# Shaping a minibinder for a bacterial DUF2442 domain-containing protein

The target, a DUF2442 domain-containing protein: MNPRVKAVKPNPDYTITLVFTNGEVKRFDVKPYLHVGIFRQLKDKSIFNSVKPFLGSVQWEHGQDFCPDTLYMDSVPEAA

The starting minibinder, 73 residues long: QKFKISDYKDKDYGGYPVDKKLKDKNGNEVYAKSHLHKDKVLRYRVYIIEGDDYTEHEFDTIEEMIKFLNKIL

The site includes the target's hydrophobic F54 and L55, a stretch from D65 to T70 that mixes acidic and nonpolar side chains, a helical region from P32 to Q41, and the positively charged R4. At the start, the binder's second strand lies along target D65 to C67, while its third and fourth strands reach target L55, P68 and R4.

All structures here come from a model, and the effects on binding are predicted by assessing those structures, with nothing measured. Each trial mutates the incumbent, the best design so far, and is compared with it. Residues belong to the binder unless marked as the target's.

## The sheet facing target L55, D65 and D69

Trial 1: What does K33->E/R43->E do?

Result: A predicted loss. In the incumbent, K33 on the second strand rests against target F54 and forms a salt bridge with target D65, while R43 on the third strand grazes target D69. The mutant cannot be placed reliably, so its contacts are unknown. Both mutations put negative charge near target acids, making repulsion a plausible cause.

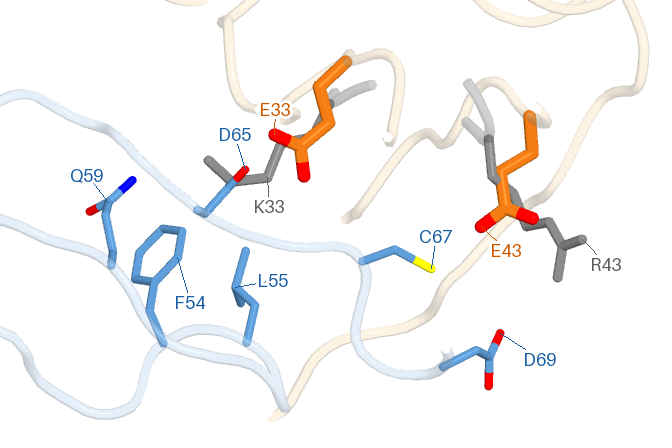
K33->E/R43->E near target F54, D65 and D69, with old side chains gray, new ones orange and target residues blue. Dashes in these pictures mark polar contacts in a single prediction; the text counts only contacts that most of the models share.

Trial 2: How does K33->L/Y47->W fare?

Result: It is expected to hurt, and again no dependable pose emerges. Leucine cannot reproduce the salt bridge from K33 to target D65. Tryptophan may also be too bulky for the third-strand position where Y47 meets target L55. Either mutation could be responsible.

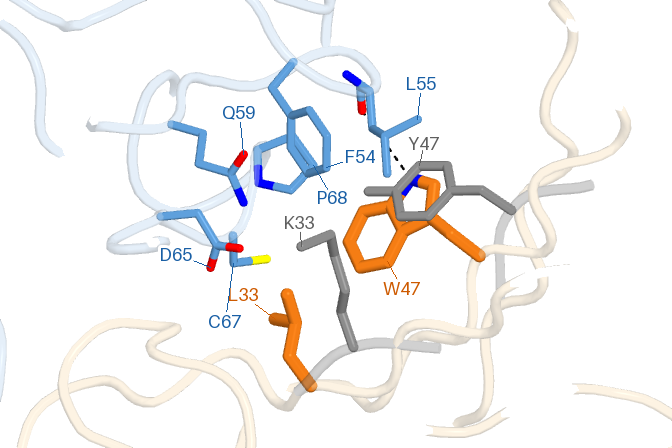
K33->L/Y47->W beside target F54, L55 and D65.

Trial 3: What follows from R45->Y/Y47->M on the third strand?

Result: The design is predicted to bind worse. R45 sits near the like charge of target R4, but it also lies against target P68 and pairs with target D69. Tyrosine cannot form that salt bridge, and methionine replaces the ring touching target L55. The new pose is too uncertain to show which matters.

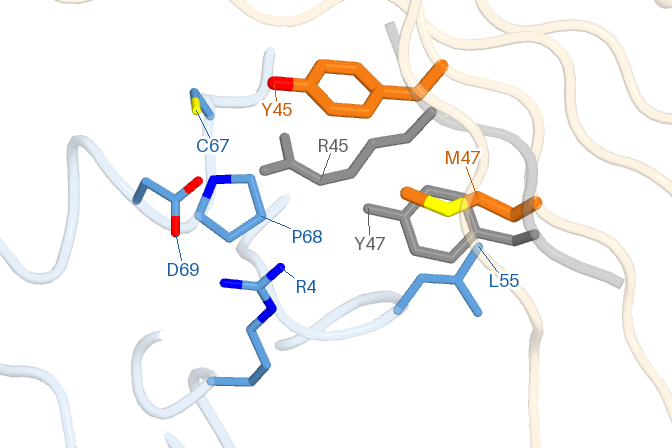
R45->Y/Y47->M with target R4, L55, P68 and D69.

## The loops and the rim

Trial 4: Does G14->M/Y16->F make a difference?

Result: The pair is predicted to be harmless but no improvement, so the starting design remains the incumbent. Neither loop position holds a steady contact with the target, before or after. K33 loses its packing against target F54, with little apparent net effect.

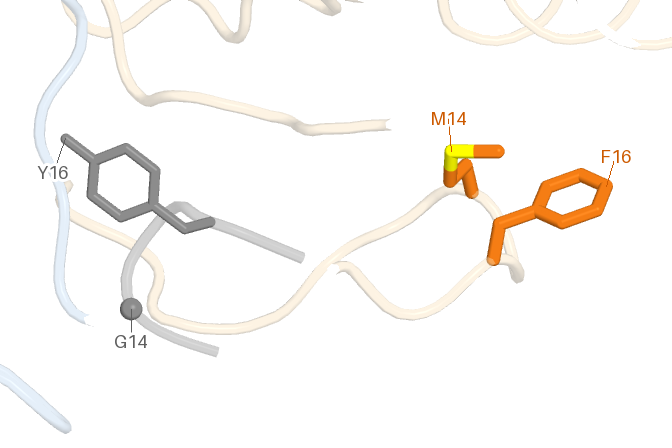
G14->M/Y16->F, with the old binder laid onto the new pose and no target residue close enough to draw.

Trial 5: What happens with S6->R/P17->Y/K38->S?

Result: A predicted gain, and all three loop mutations carry forward. Y17 reaches target I38, where proline made no lasting contact. S38 exchanges lysine's packing against target M73 for a backbone hydrogen bond to target T70, and position 6 stays out of contact.

The pose also shifts. K33 gains a hydrogen bond to the backbone of target G63, and both K33 and H35 settle against target D65. H35 gives up its hydrogen bond to that acid, and R45 its salt bridge to target D69. Covering the hydrophobic target I38 with a ring plausibly helps, though that effect is not isolated.

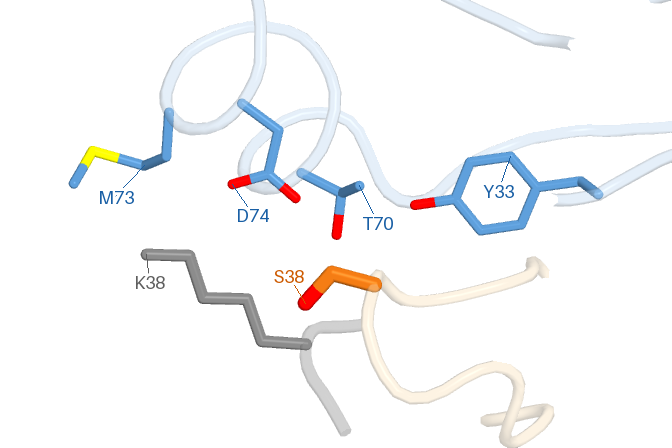
K38->S near target Y33, T70, M73 and D74.

Trial 6: How does Y8->F/E58->F compare?

Result: It is predicted to be helpful and becomes the incumbent. Loop position 8 has no steady target contact in either form. On the fourth strand, E58 has none in the shifted pose, while F58 brushes target R4 and P68. The unchanged Y13 now lies against target I38, R40 and Q41. That added packing may explain the gain, but the contacts do not show which mutation brings it about.

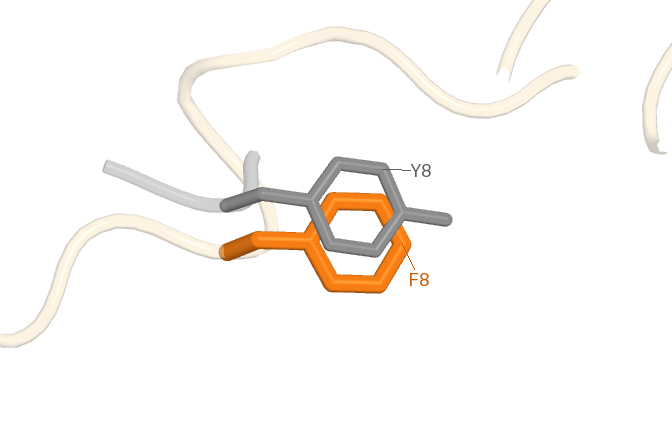
Y8->F, with no target residue near enough to be shown.

## The turn near target Y33 and C67

Trial 7: What is the effect of K21->E/H37->D/K40->G?

Result: The combination is predicted to be harmful. K40, on the third strand, hydrogen-bonds to the backbone of target P32 and lies along target Y33, H35 and V36. Glycine, lacking a side chain, only skims that surface. D37 makes lighter contact with target C67 than histidine did, and Y17 loses a hydrogen bond to the backbone of target I38. Position 21 stays out of contact. Removing the K40 side chain seems the likeliest cost.

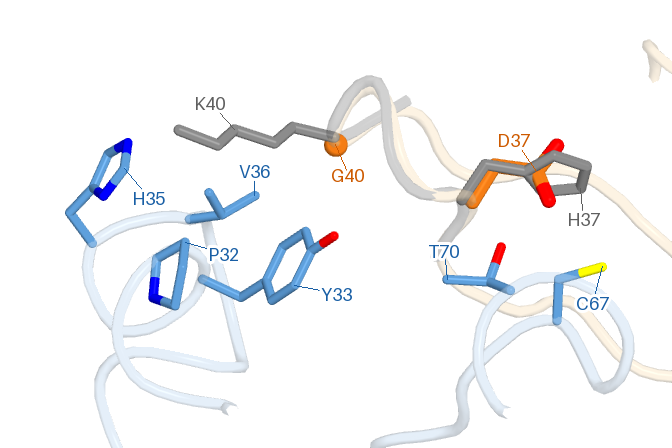
H37->D/K40->G with target P32, Y33, V36 and C67.

Trial 8: What about H37->D/D53->N?

Result: This design is predicted to bind better, and both mutations are kept. D37 rests against target C67 as histidine did, and position 53 on the fourth strand has no steady contact either way. Elsewhere, K33 gains a salt bridge to target D65, and R45 and Y47 gain hydrogen bonds to the backbone of target L55. The benefit therefore looks indirect. Aspartate is acceptable at 37 here, which suggests its companions caused the loss in trial 7.

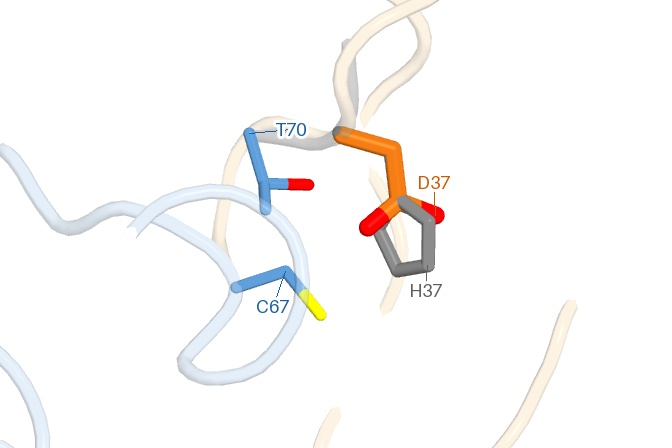
H37->D beside target C67 and T70.

## The patch around target L55

Trial 9: Where does D19->N/Y47->L lead?

Result: To a predicted gain and a new incumbent. Position 19 on the first strand keeps its glancing contact with target Q59 and G63. L47 still packs against target L55, although the hydrogen bonds from Y47 and R45 to that residue's backbone disappear. In return, I49 and Y54 close in on target L55, and Y54 hydrogen-bonds to its backbone.

Compact, branched leucine may leave room for these neighbors. Tryptophan and methionine at 47 each came with the removal of a salt bridge, so those trials offer no clean comparison.

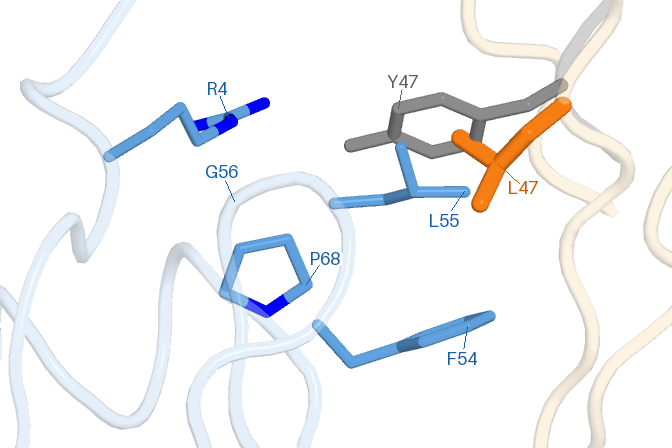
Y47->L among target F54, L55, G56 and P68.

Trial 10: What does D37->H/Y54->E change?

Result: It is expected to hurt badly. Y54 on the fourth strand covers target L55 and hydrogen-bonds to the backbone of target L55 and G56, whereas glutamate holds no steady contact. Y13 also loses its hold on target R40 and Q41. Histidine at 37 still meets target C67 and was present in earlier incumbents, so losing the tyrosine is the more probable cause.

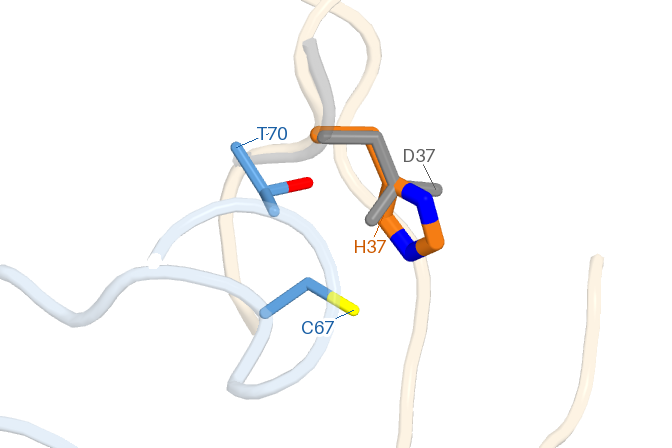
D37->H next to target C67 and T70.

## The second strand and the loop at target I38

Trial 11: How does the design respond to Y13->R/H35->F?

Result: With a large predicted loss. Y13 spreads across target G37, I38, R40 and Q41 and hydrogen-bonds to the last of these. Arginine keeps only target I38, and its charge may sit poorly near target R40. F35 retains histidine's packing along target D65, F66 and C67, but S38 and Y54 lose hydrogen bonds and I49 leaves target L55. The reduced loop contact is a likely contributor, though F35 may share the blame.

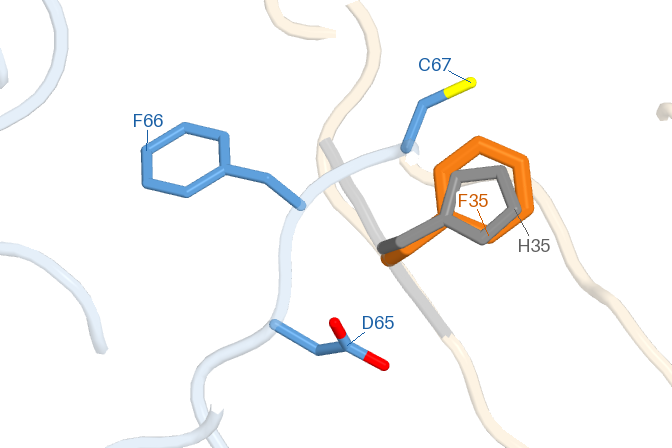
H35->F against target D65, F66 and C67.

Trial 12: What comes of H35->Y/E56->R?

Result: The mutant is predicted to bind far worse, and no trustworthy pose is found. E56 on the fourth strand forms a salt bridge with target R4, so arginine would turn attraction into repulsion. Tyrosine may also crowd the space that H35 fills against target D65, F66 and C67. Both explanations are inferred from the incumbent's contacts.

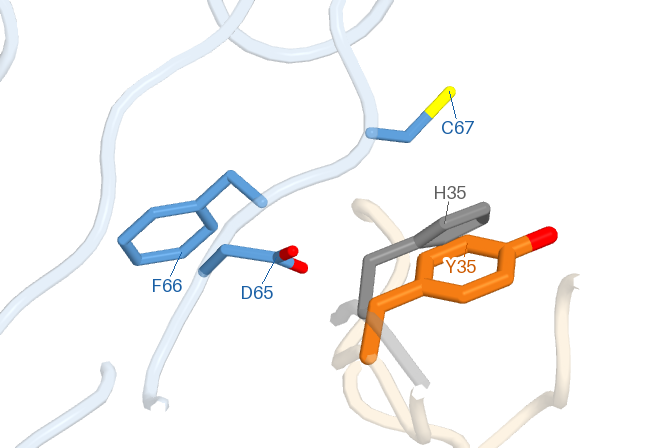
H35->Y with target D65, F66 and C67.

Trial 13: How does Y17->N/H35->N turn out?

Result: It is predicted to be very harmful. N17 still touches target I38 but lacks tyrosine's hydrogen bond to its backbone. N35 meets the same target residues as histidine. In the loop, D12 takes up contacts with target G37 and I38, while Y13 withdraws from both and from target R40. Y17 may help position this loop, although a cost at 35 cannot be excluded.

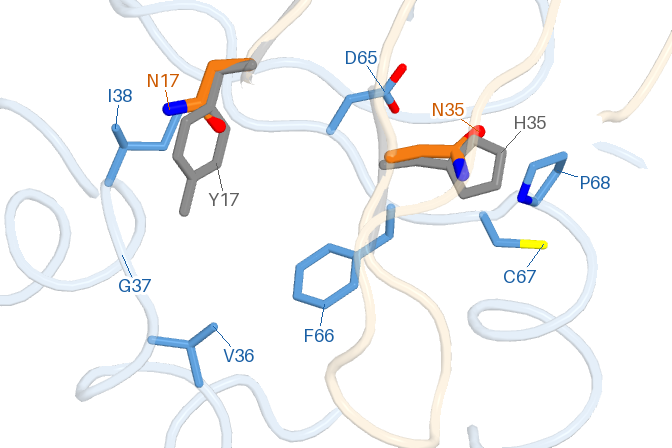
Y17->N/H35->N near target G37, I38, D65, F66 and C67.

Trial 14: What is the outcome of Y13->N/K33->D?

Result: A large predicted loss. K33 lies against target F54, pairs with target D65, and hydrogen-bonds to target Q59 and the backbone of target G63. Aspartate replaces all this with a like charge beside target D65. N13 touches target I38 and hydrogen-bonds to target R40, but covers less than tyrosine. Y31 also leaves target F54, and R45 loses target D65 and P68. With trials 1 and 2, this suggests that position 33 needs a positive charge, though it is never mutated alone.

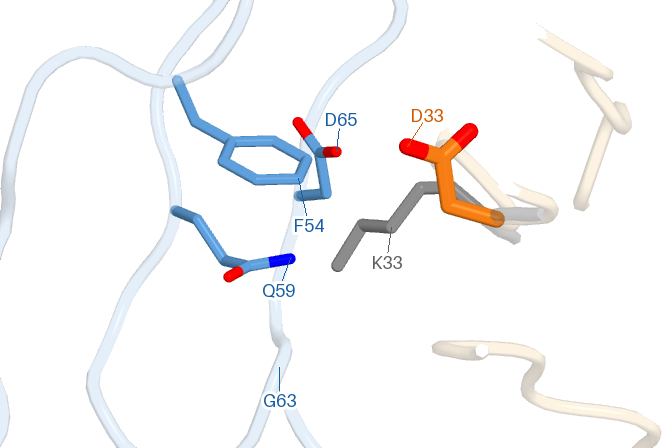
K33->D among target F54, Q59, G63 and D65.

Trial 15: What happens with Y13->H/L36->K?

Result: The pair is expected to hurt severely. L36 nestles among target Y33, V36, F39 and F66, while its backbone hydrogen-bonds to the backbone of target D65 and C67, as neighboring strands do in a sheet. Lysine merely grazes target V36 and T70, probably because burying a charge among nonpolar side chains is costly. H13 retains only a faint contact with target R40, so both mutations may contribute.

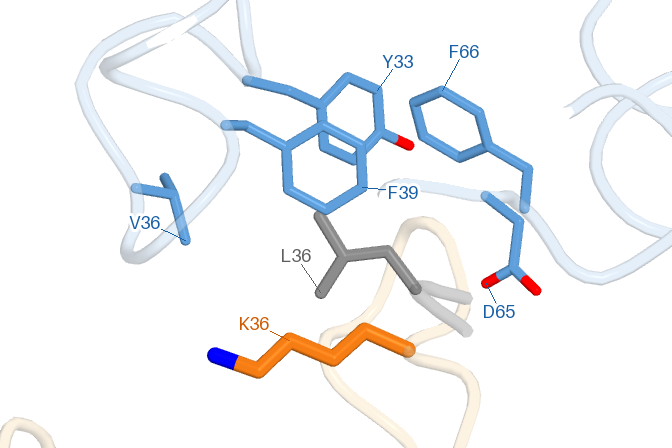
L36->K with target Y33, V36, F39, D65 and F66.

## The outer strands at target L55 and P68

Trial 16: How does I49->A/F58->M fare?

Result: It is predicted to bind worse, and the incumbent stays. I49 on the third strand touches target L55, which the shorter alanine does not reach. M58 rests on target P68 as phenylalanine does. Elsewhere, Y31 loses target F54, K40 loses its packing against target P32, and Y54 loses its hydrogen bond to target L55. Thinner packing around target L55 is a plausible cause, though the two mutations are not separated.

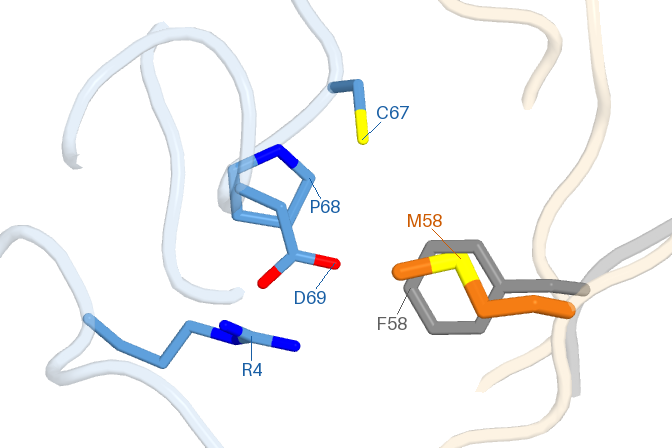
F58->M near target R4, C67, P68 and D69.

## The whole interface

The best design comes from trial 9 and is predicted to bind far better than the start, with a confidently modelled interface. It carries S6->R/Y8->F/P17->Y/D19->N/H37->D/K38->S/Y47->L/D53->N/E58->F.

Its sequence: QKFKIRDFKDKDYGGYYVNKKLKDKNGNEVYAKSHLDSDKVLRYRVLIIEGDNYTEHFFDTIEEMIKFLNKIL

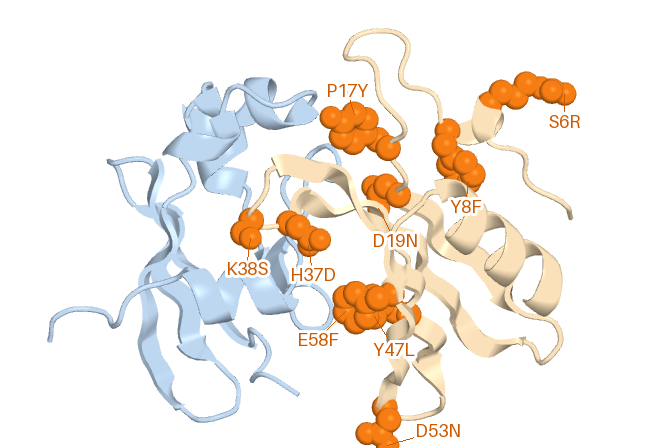
The final complex, with the target pale blue, the binder pale orange and side chains that differ from the start as orange spheres.

What does this target want from a binder? Every trial combines mutations, so preferences at single positions are inferences. The predictions favor a second strand paired with target D65 to C67, carrying a hydrophobic leucine at 36, a positive lysine at 33 and histidine at 35. Around target L55 they favor the nonpolar L47 and I49, alongside Y54, which both packs and hydrogen-bonds. Loop tyrosines at 13 and 17 suit the surface around target I38. At the edges, the favored design has the long K40 along target Y33 and V36, the acidic E56 facing target R4, and R45 and F58 against target P68.

The predictions disfavor acids at 33, positive charge at 36 or 56, replacing H35 or the tyrosines at 13, 17 and 54, and trimming the side chains at 40 and 49.